A phenylalanine on a β-strand lay at the heart of the binding site on this target, a transcriptional repressor from the Bacteroidota/Chlorobiota group. A 68-residue minibinder covered it with a strand and a helix. All structures and effects on binding described here were computed predictions, plausible but not measured.

Target sequence: MTRPEELLKSHGVRITVIRKEIVAAVLESGSAISCREIKERLSENHDRVTVYRTLNTFVEEGIMHIIPSPDGIARYALCSSGSCETHHHEDRHIHFLCRKCGRTFCLNYHEEPRIDIPKGYNVDSFEISASGICAECA

Starting binder: QPSFDLEVVLRLRSKDETIYLVAQANSREPEVKVYRRKGGGPFRPAKEEDELVSSFARFVRRLRRLLQ

Predicted starting complex, target first:
Amino acid sequence: MTRPEELLKSHGVRITVIRKEIVAAVLESGSAISCREIKERLSENHDRVTVYRTLNTFVEEGIMHIIPSPDGIARYALCSSGSCETHHHEDRHIHFLCRKCGRTFCLNYHEEPRIDIPKGYNVDSFEISASGICAECA
Amino acid sequence: QPSFDLEVVLRLRSKDETIYLVAQANSREPEVKVYRRKGGGPFRPAKEEDELVSSFARFVRRLRRLLQ
């Protein structure tokens, strides 16, 4: 199974050609990219609504998360947590993407720091995107 | 030590809005940016309680240290 297929299966999402290509496009970008940028990387011409709905499904399913920006445009990145442990939660991993070689690495941490949330807020999600230059590419 | 960009997004709900706190942990002093979004609309820069922003900044600094 390919990397995109593994991601989709681990989240219980039906595997389709467009879904695989969207995951691949985000993987290849090495950074958060917009719906337009994703559409430009697809092998077939898909309408924007279809791509946008797929991205929203991925956000709802925890495959991707949205990174806001000052220009108001949503950008999408793969969630860095959980991919090293396919069935049980409780593992603290972050995937580091090397922008030079495109490989991903598991970064482990033993204890997640706590964050205090004032009254009136409910935590929806906490997402990490890690990228840079790995030791081999440095 | 490897050099990396760590971007952290905390998403909160408050009534009918979603609040995003975004920071990069590639330096000792992360700059926290806050946005609000209603439904699927555009992200709007926002201000939130100092305690929330400070707690998030501390969390991001500690996370960077743990990953080094």

The phenylalanine was target F126, and binder V8, L10 and F59 gathered around it. The binder's first strand formed backbone hydrogen bonds along the target from N122 to S131, while its helix lay against target I94, Y109, P113, I115 and P118. To one side, binder Y35 and F43 met the region around target P68. Each design was made from the current lead, initially this starting binder.

## Design 1: L10->K and L67->I

With L10->K and L67->I in place, the binder was predicted to underperform the current lead. Binder L10, on the first strand, had rested on target F126, and L67, on the helix, had touched target I94 and Y109. The variant could not be placed reliably on the target. Burying a charged lysine seemed more disruptive than exchanging leucine for its isomer, but this design alone could not separate the two effects.

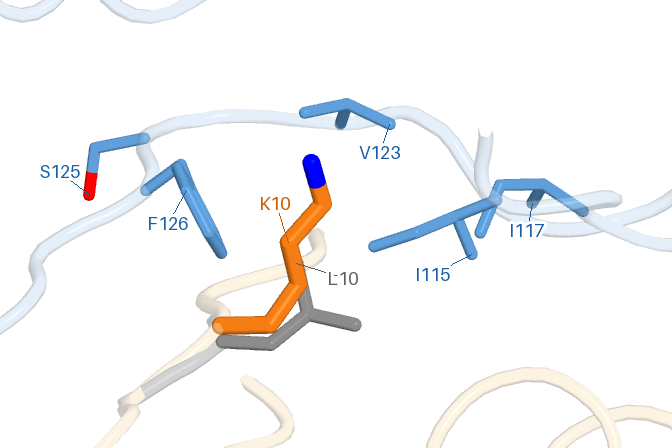
Binder L10->K near target I115, V123 and F126, with the old side chain in gray, the new one in orange and target residues in blue. Throughout, dashed lines are the polar contacts of just the one model drawn; the text follows the consensus of the predictions, so the two can differ.

## Design 2: F4->Q and Y35->L

The computed verdict on F4->Q with Y35->L was essentially unchanged binding, and neither was kept. In the binder's N-terminal loop, glutamine gave up the phenylalanine's contact with target F96 and found no lasting partner. On the third strand, leucine retained target P68 but lost S69. The binder shifted and rearranged its backbone pairing, which may have offset these losses.

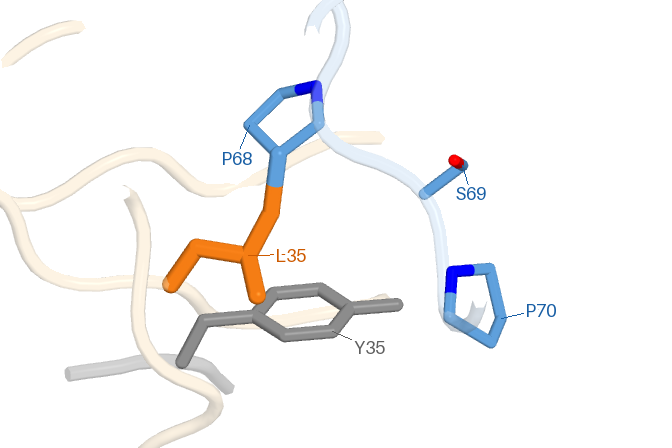
Binder Y35->L beside target P68, S69 and P70.

## Design 3: L12->D

If L12->D was made, binding was expected to be poorer than the current lead's. On the binder's first strand, L12 had nestled against target Y121, N122 and V123; with aspartate, no dependable binding position emerged. A short, charged side chain probably could not replace leucine's nonpolar packing, and would have been costly to withdraw from water.

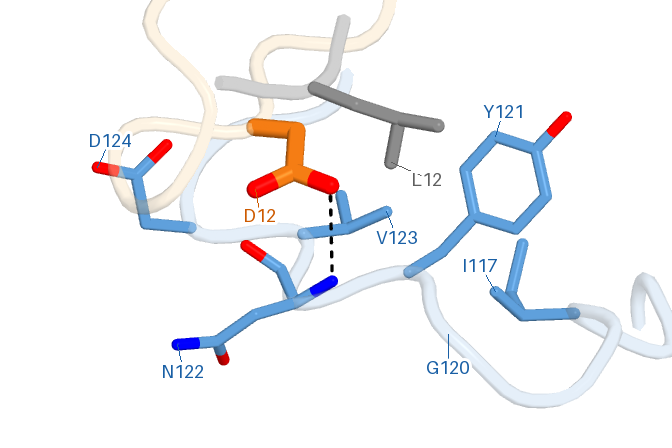
Binder L12->D among target I117, Y121, N122 and V123.

## Design 4: Y35->G and L52->T

Carrying Y35->G and L52->T, the binder roughly matched the current lead in predicted binding and did not replace it. Glycine removed the third-strand side chain that had touched target P68 and S69. On the helix, threonine kept target P118, lost Y121 and hydrogen-bonded to the backbone of D116. That polar contact may have compensated for lost packing, although the binder also moved and changed its strand pairing.

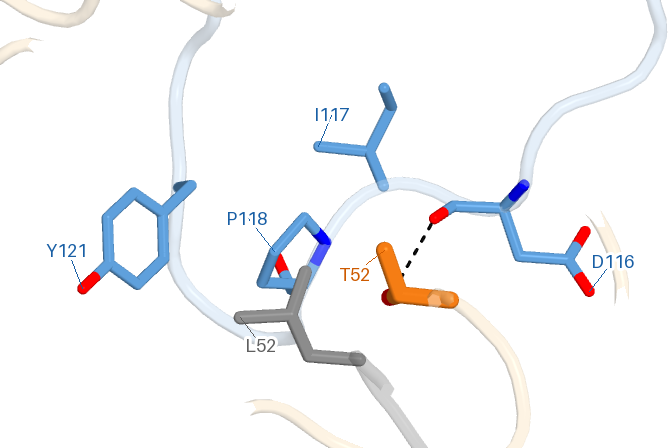
Binder L52->T near target D116, P118 and Y121.

## Design 5: V8->Y

The verdict on V8->Y was little change in modelled binding, so valine stayed. This first-strand valine had touched target F126, and the larger tyrosine reached I128 as well. Binder L10 gained target I115 and V123, while binder L6 lost target I128. There was apparently room for a ring, but the redistributed packing brought no clear benefit.

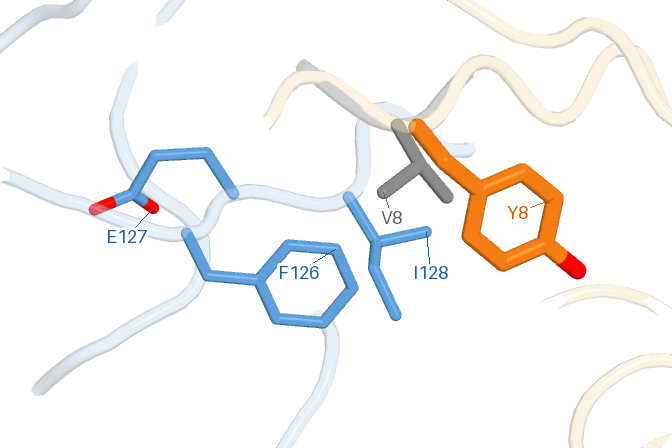
Binder V8->Y alongside target F126, E127 and I128.

## Design 6: L6->R

When L6->R was made, predicted binding remained comparable, and the current lead stood. Leucine on the first strand had covered target I128 and A130, whereas arginine lay against the similarly charged target R99. The binder moved, its V8 leaving target F126 and its F4 taking over target A130. This rearrangement may have absorbed the cost of an unfavorable charge pairing.

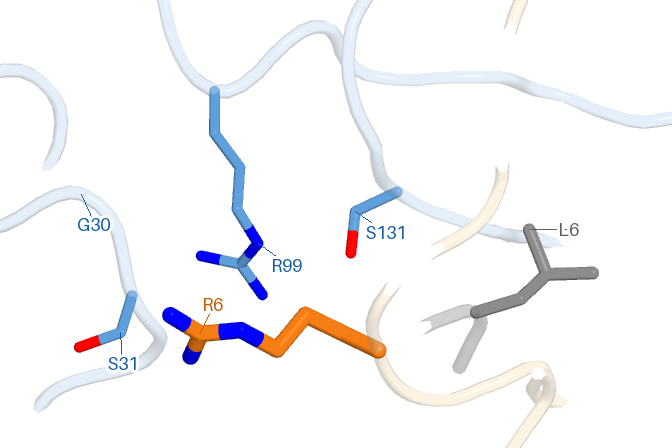
Binder L6->R near target R99 and S131, with the old binder superimposed on the new pose.

## Design 7: L10->K

With L10->K alone, the binder was predicted to fall behind the current lead. Replacing the first-strand leucine that met target F126 again left no convincing bound arrangement. Lysine was therefore sufficient for a loss without the L67->I of design 1, probably because it brought a charge into hydrophobic surroundings.

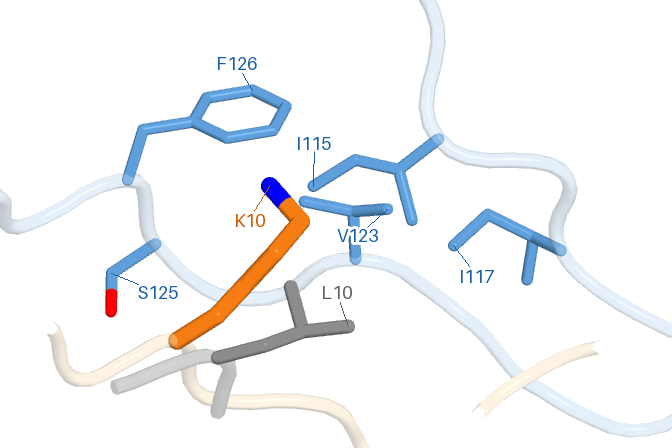
Binder L10->K facing target I115, I117, V123 and F126.

## Design 8: L6->F

For L6->F, the computed verdict was about the same binding, and the substitution was set aside. Phenylalanine preserved the first-strand leucine's contacts with target I128 and A130 and extended to L107. Since arginine had also been tolerated, binder position 6 seemed permissive, and extra hydrophobic surface there earned little.

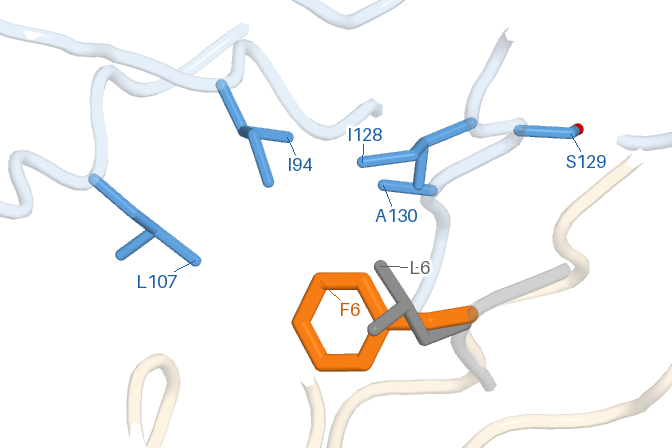
Binder L6->F near target L107, I128 and A130.

## Design 9: L63->R

If L63->R was introduced, binding was expected to be weaker than the current lead's. The helix leucine had rested on target I128. Arginine kept that contact and reached target Y109 and P113, while binder L66 lost its hold on P113. Touching more residues did not help, plausibly because this largely nonpolar patch was a poor home for a charged group.

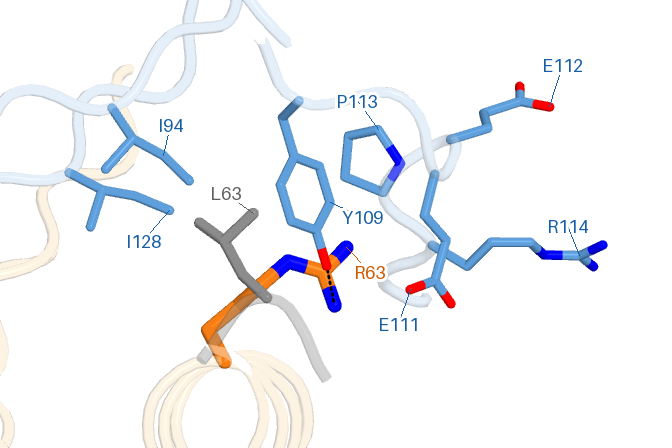
Binder L63->R among target I94, Y109, P113 and I128.

## Design 10: V8->I and F43->L

With V8->I and F43->L in place, the binder was modelled as level with the current lead, and neither was carried forward. As the binder shifted, its first-strand position 8 moved from target F126 to A130. In a binder loop, leucine kept target P68 and A74 but lacked the phenylalanine's contacts with I66, G72 and I73. The broad footprint of F43 thus appeared dispensable, at least in this pairing.

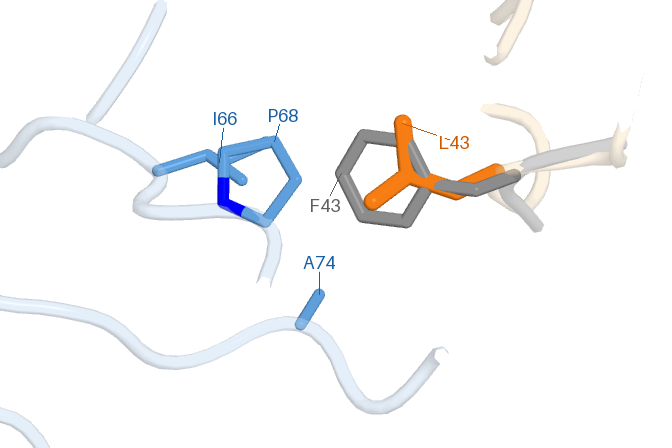
Binder F43->L near target I66, P68 and A74, with the old binder superimposed on the new pose.

## Design 11: F56->K and L66->P

The verdict on F56->K with L66->P was reduced predicted binding. Both sat on the binder's helix, where F56 had touched target I115 and L66 had touched target P113. The variant had no trustworthy position on the target. Lysine put a charge at a nonpolar contact, and proline tends to disrupt helices, so either could have been responsible.

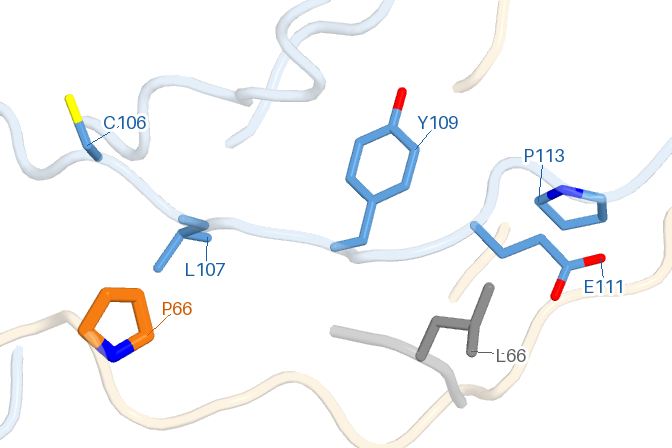
Binder L66->P near target Y109, E111 and P113, with the variant superimposed on the earlier design's pose.

## Design 12: F56->N

When F56->N was made, binding was predicted to be poorer than the current lead's. Without the helix phenylalanine that had met target I115, the binder's placement became uncertain. Asparagine is uncharged, which suggested that exchanging the large hydrophobic ring for a small polar group was damaging in itself, whether to the interface or to the binder's own packing.

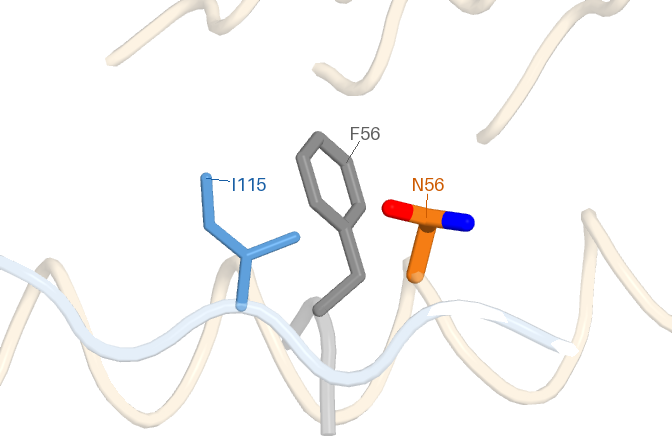
Binder F56->N beside target I115.

## Design 13: V9->T

With V9->T in place, the binder was predicted to outperform the current lead by a wide margin, and it became the new lead. Threonine resembles valine in its strand-favoring, β-branched shape but has a hydroxyl in place of a methyl. Here, on the first strand, it kept the same backbone pairing with target E127.

The contacts changed elsewhere as the binder shifted. Its L10 gained target I115 and V123, and its R11 hydrogen-bonded to the backbone of target V59, while its F4 left target F96 and its L6 left target I128 and A130. A polar side chain may have suited the neighborhood of E127, but the contacts did not explain so large a gain: design 5 had acquired the same L10 packing without benefit.

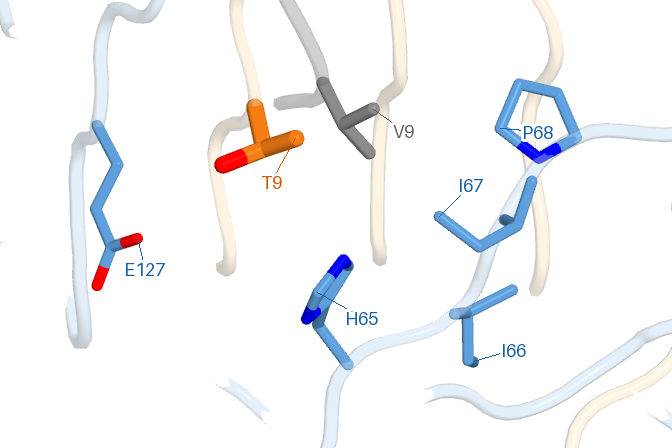
Binder V9->T near target H65, I67 and E127.

## Design 14: D5->N and L63->I

The computed verdict on D5->N with L63->I was improved binding, and both joined V9->T in the current lead. On the first strand, asparagine surrendered the salt bridge to target R99 but kept the backbone bond to S131. On the helix, leucine had by now been touching target Y109 and I128, and isoleucine added I94. A better nonpolar fit was a plausible cause, consistent with arginine's poor showing there, but neither substitution was tested alone.

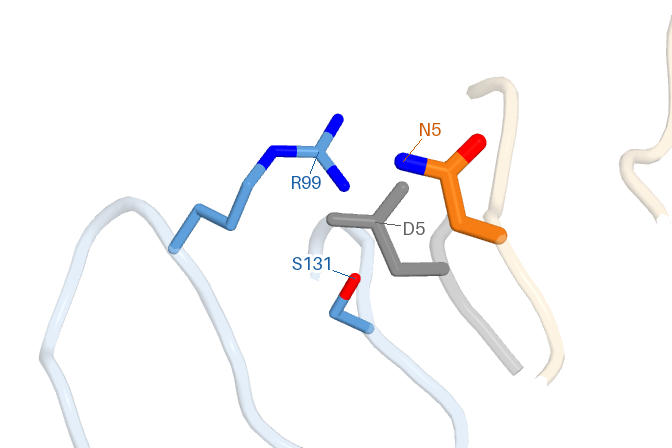
Binder D5->N beside target R99 and S131.

## Design 15: E7->N

If E7->N was added, expected binding was comparable to the current lead's, so glutamate remained. Asparagine preserved the first strand's backbone pairing with target S129, formed a further hydrogen bond to that residue and touched target I67. Elsewhere, binder E17 stopped packing against target Y121. The negative charge at binder position 7 seemed to matter little.

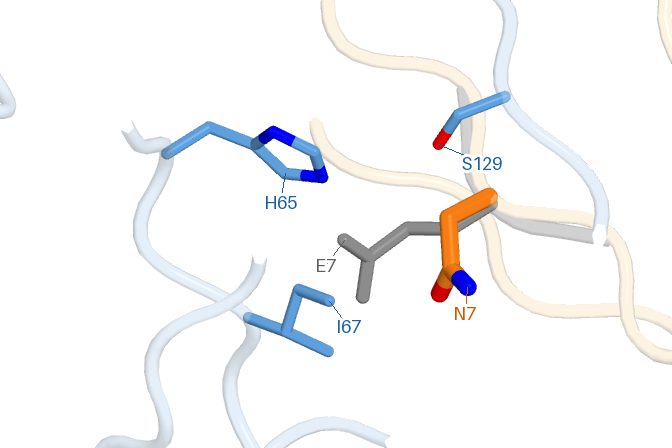
Binder E7->N near target H65, I67 and S129, with the old binder superimposed on the new pose.

## Design 16: L10->M

With L10->M, the binder approximately matched the current lead in predicted binding, and leucine was retained. Methionine kept this first-strand position's contacts with target I115, V123 and F126 and added I117, while binder R13 lost its packing against target D124. Methionine and lysine are both long and flexible, so their different outcomes suggested that hydrophobicity mattered more here than exact shape.

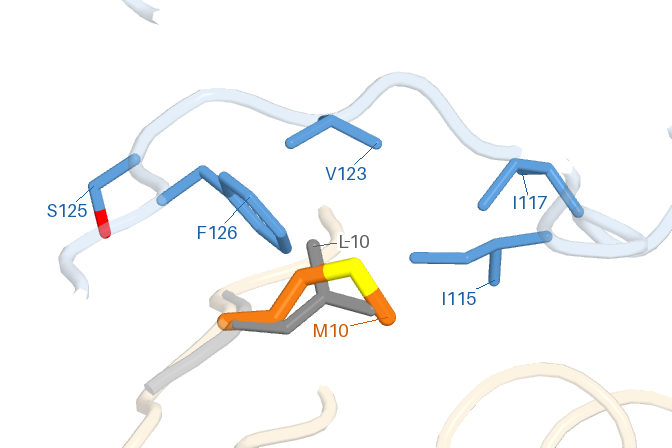
Binder L10->M facing target I115, I117, V123 and F126.

## The resulting binder

The best binder was design 14, which carried D5->N, V9->T and L63->I. It was predicted to bind far better than the starting binder, with a confidently modelled interface.

Final binder: QPSFNLEVTLRLRSKDETIYLVAQANSREPEVKVYRRKGGGPFRPAKEEDELVSSFARFVRRIRRLLQ

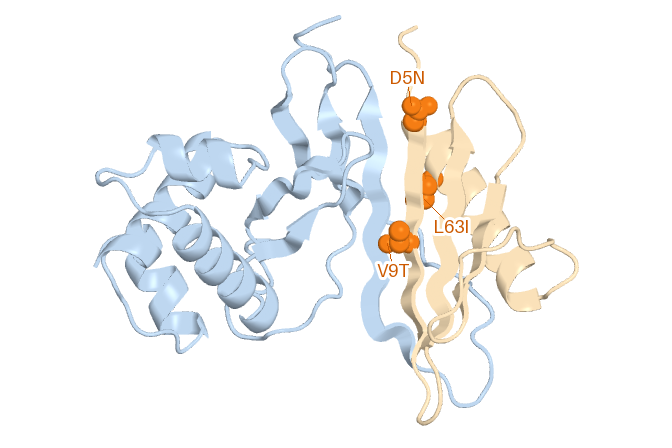
The whole final complex, with the target in pale blue, the binder in pale orange and side chains that differ from the start as orange spheres.

The predictions favored a binder strand paired with the target's backbone from N122 to S131, with nonpolar side chains covering the adjoining hydrophobic surface. Binder position 10 suited leucine or methionine against target I115, V123 and F126, and position 12 suited leucine against target I117, Y121 and V123. Threonine was strongly preferred to valine at binder position 9. Binder R11 and R13 formed salt bridges with target D124, although neither was varied.

On the binder's helix, the predictions favored phenylalanine at 56 against target I115 and an aliphatic residue at 63 against target I94, Y109 and I128, with isoleucine doing best in combination with asparagine at binder position 5. Binder positions 4, 6, 7, 8, 35, 43 and 52 tolerated the substitutions tried, some only in pairs. Proline in the helix remained suspect but was never isolated. The clearest things to avoid, by these predictions, were a charge at binder position 10, 12 or 63 and a polar replacement for the ring at 56.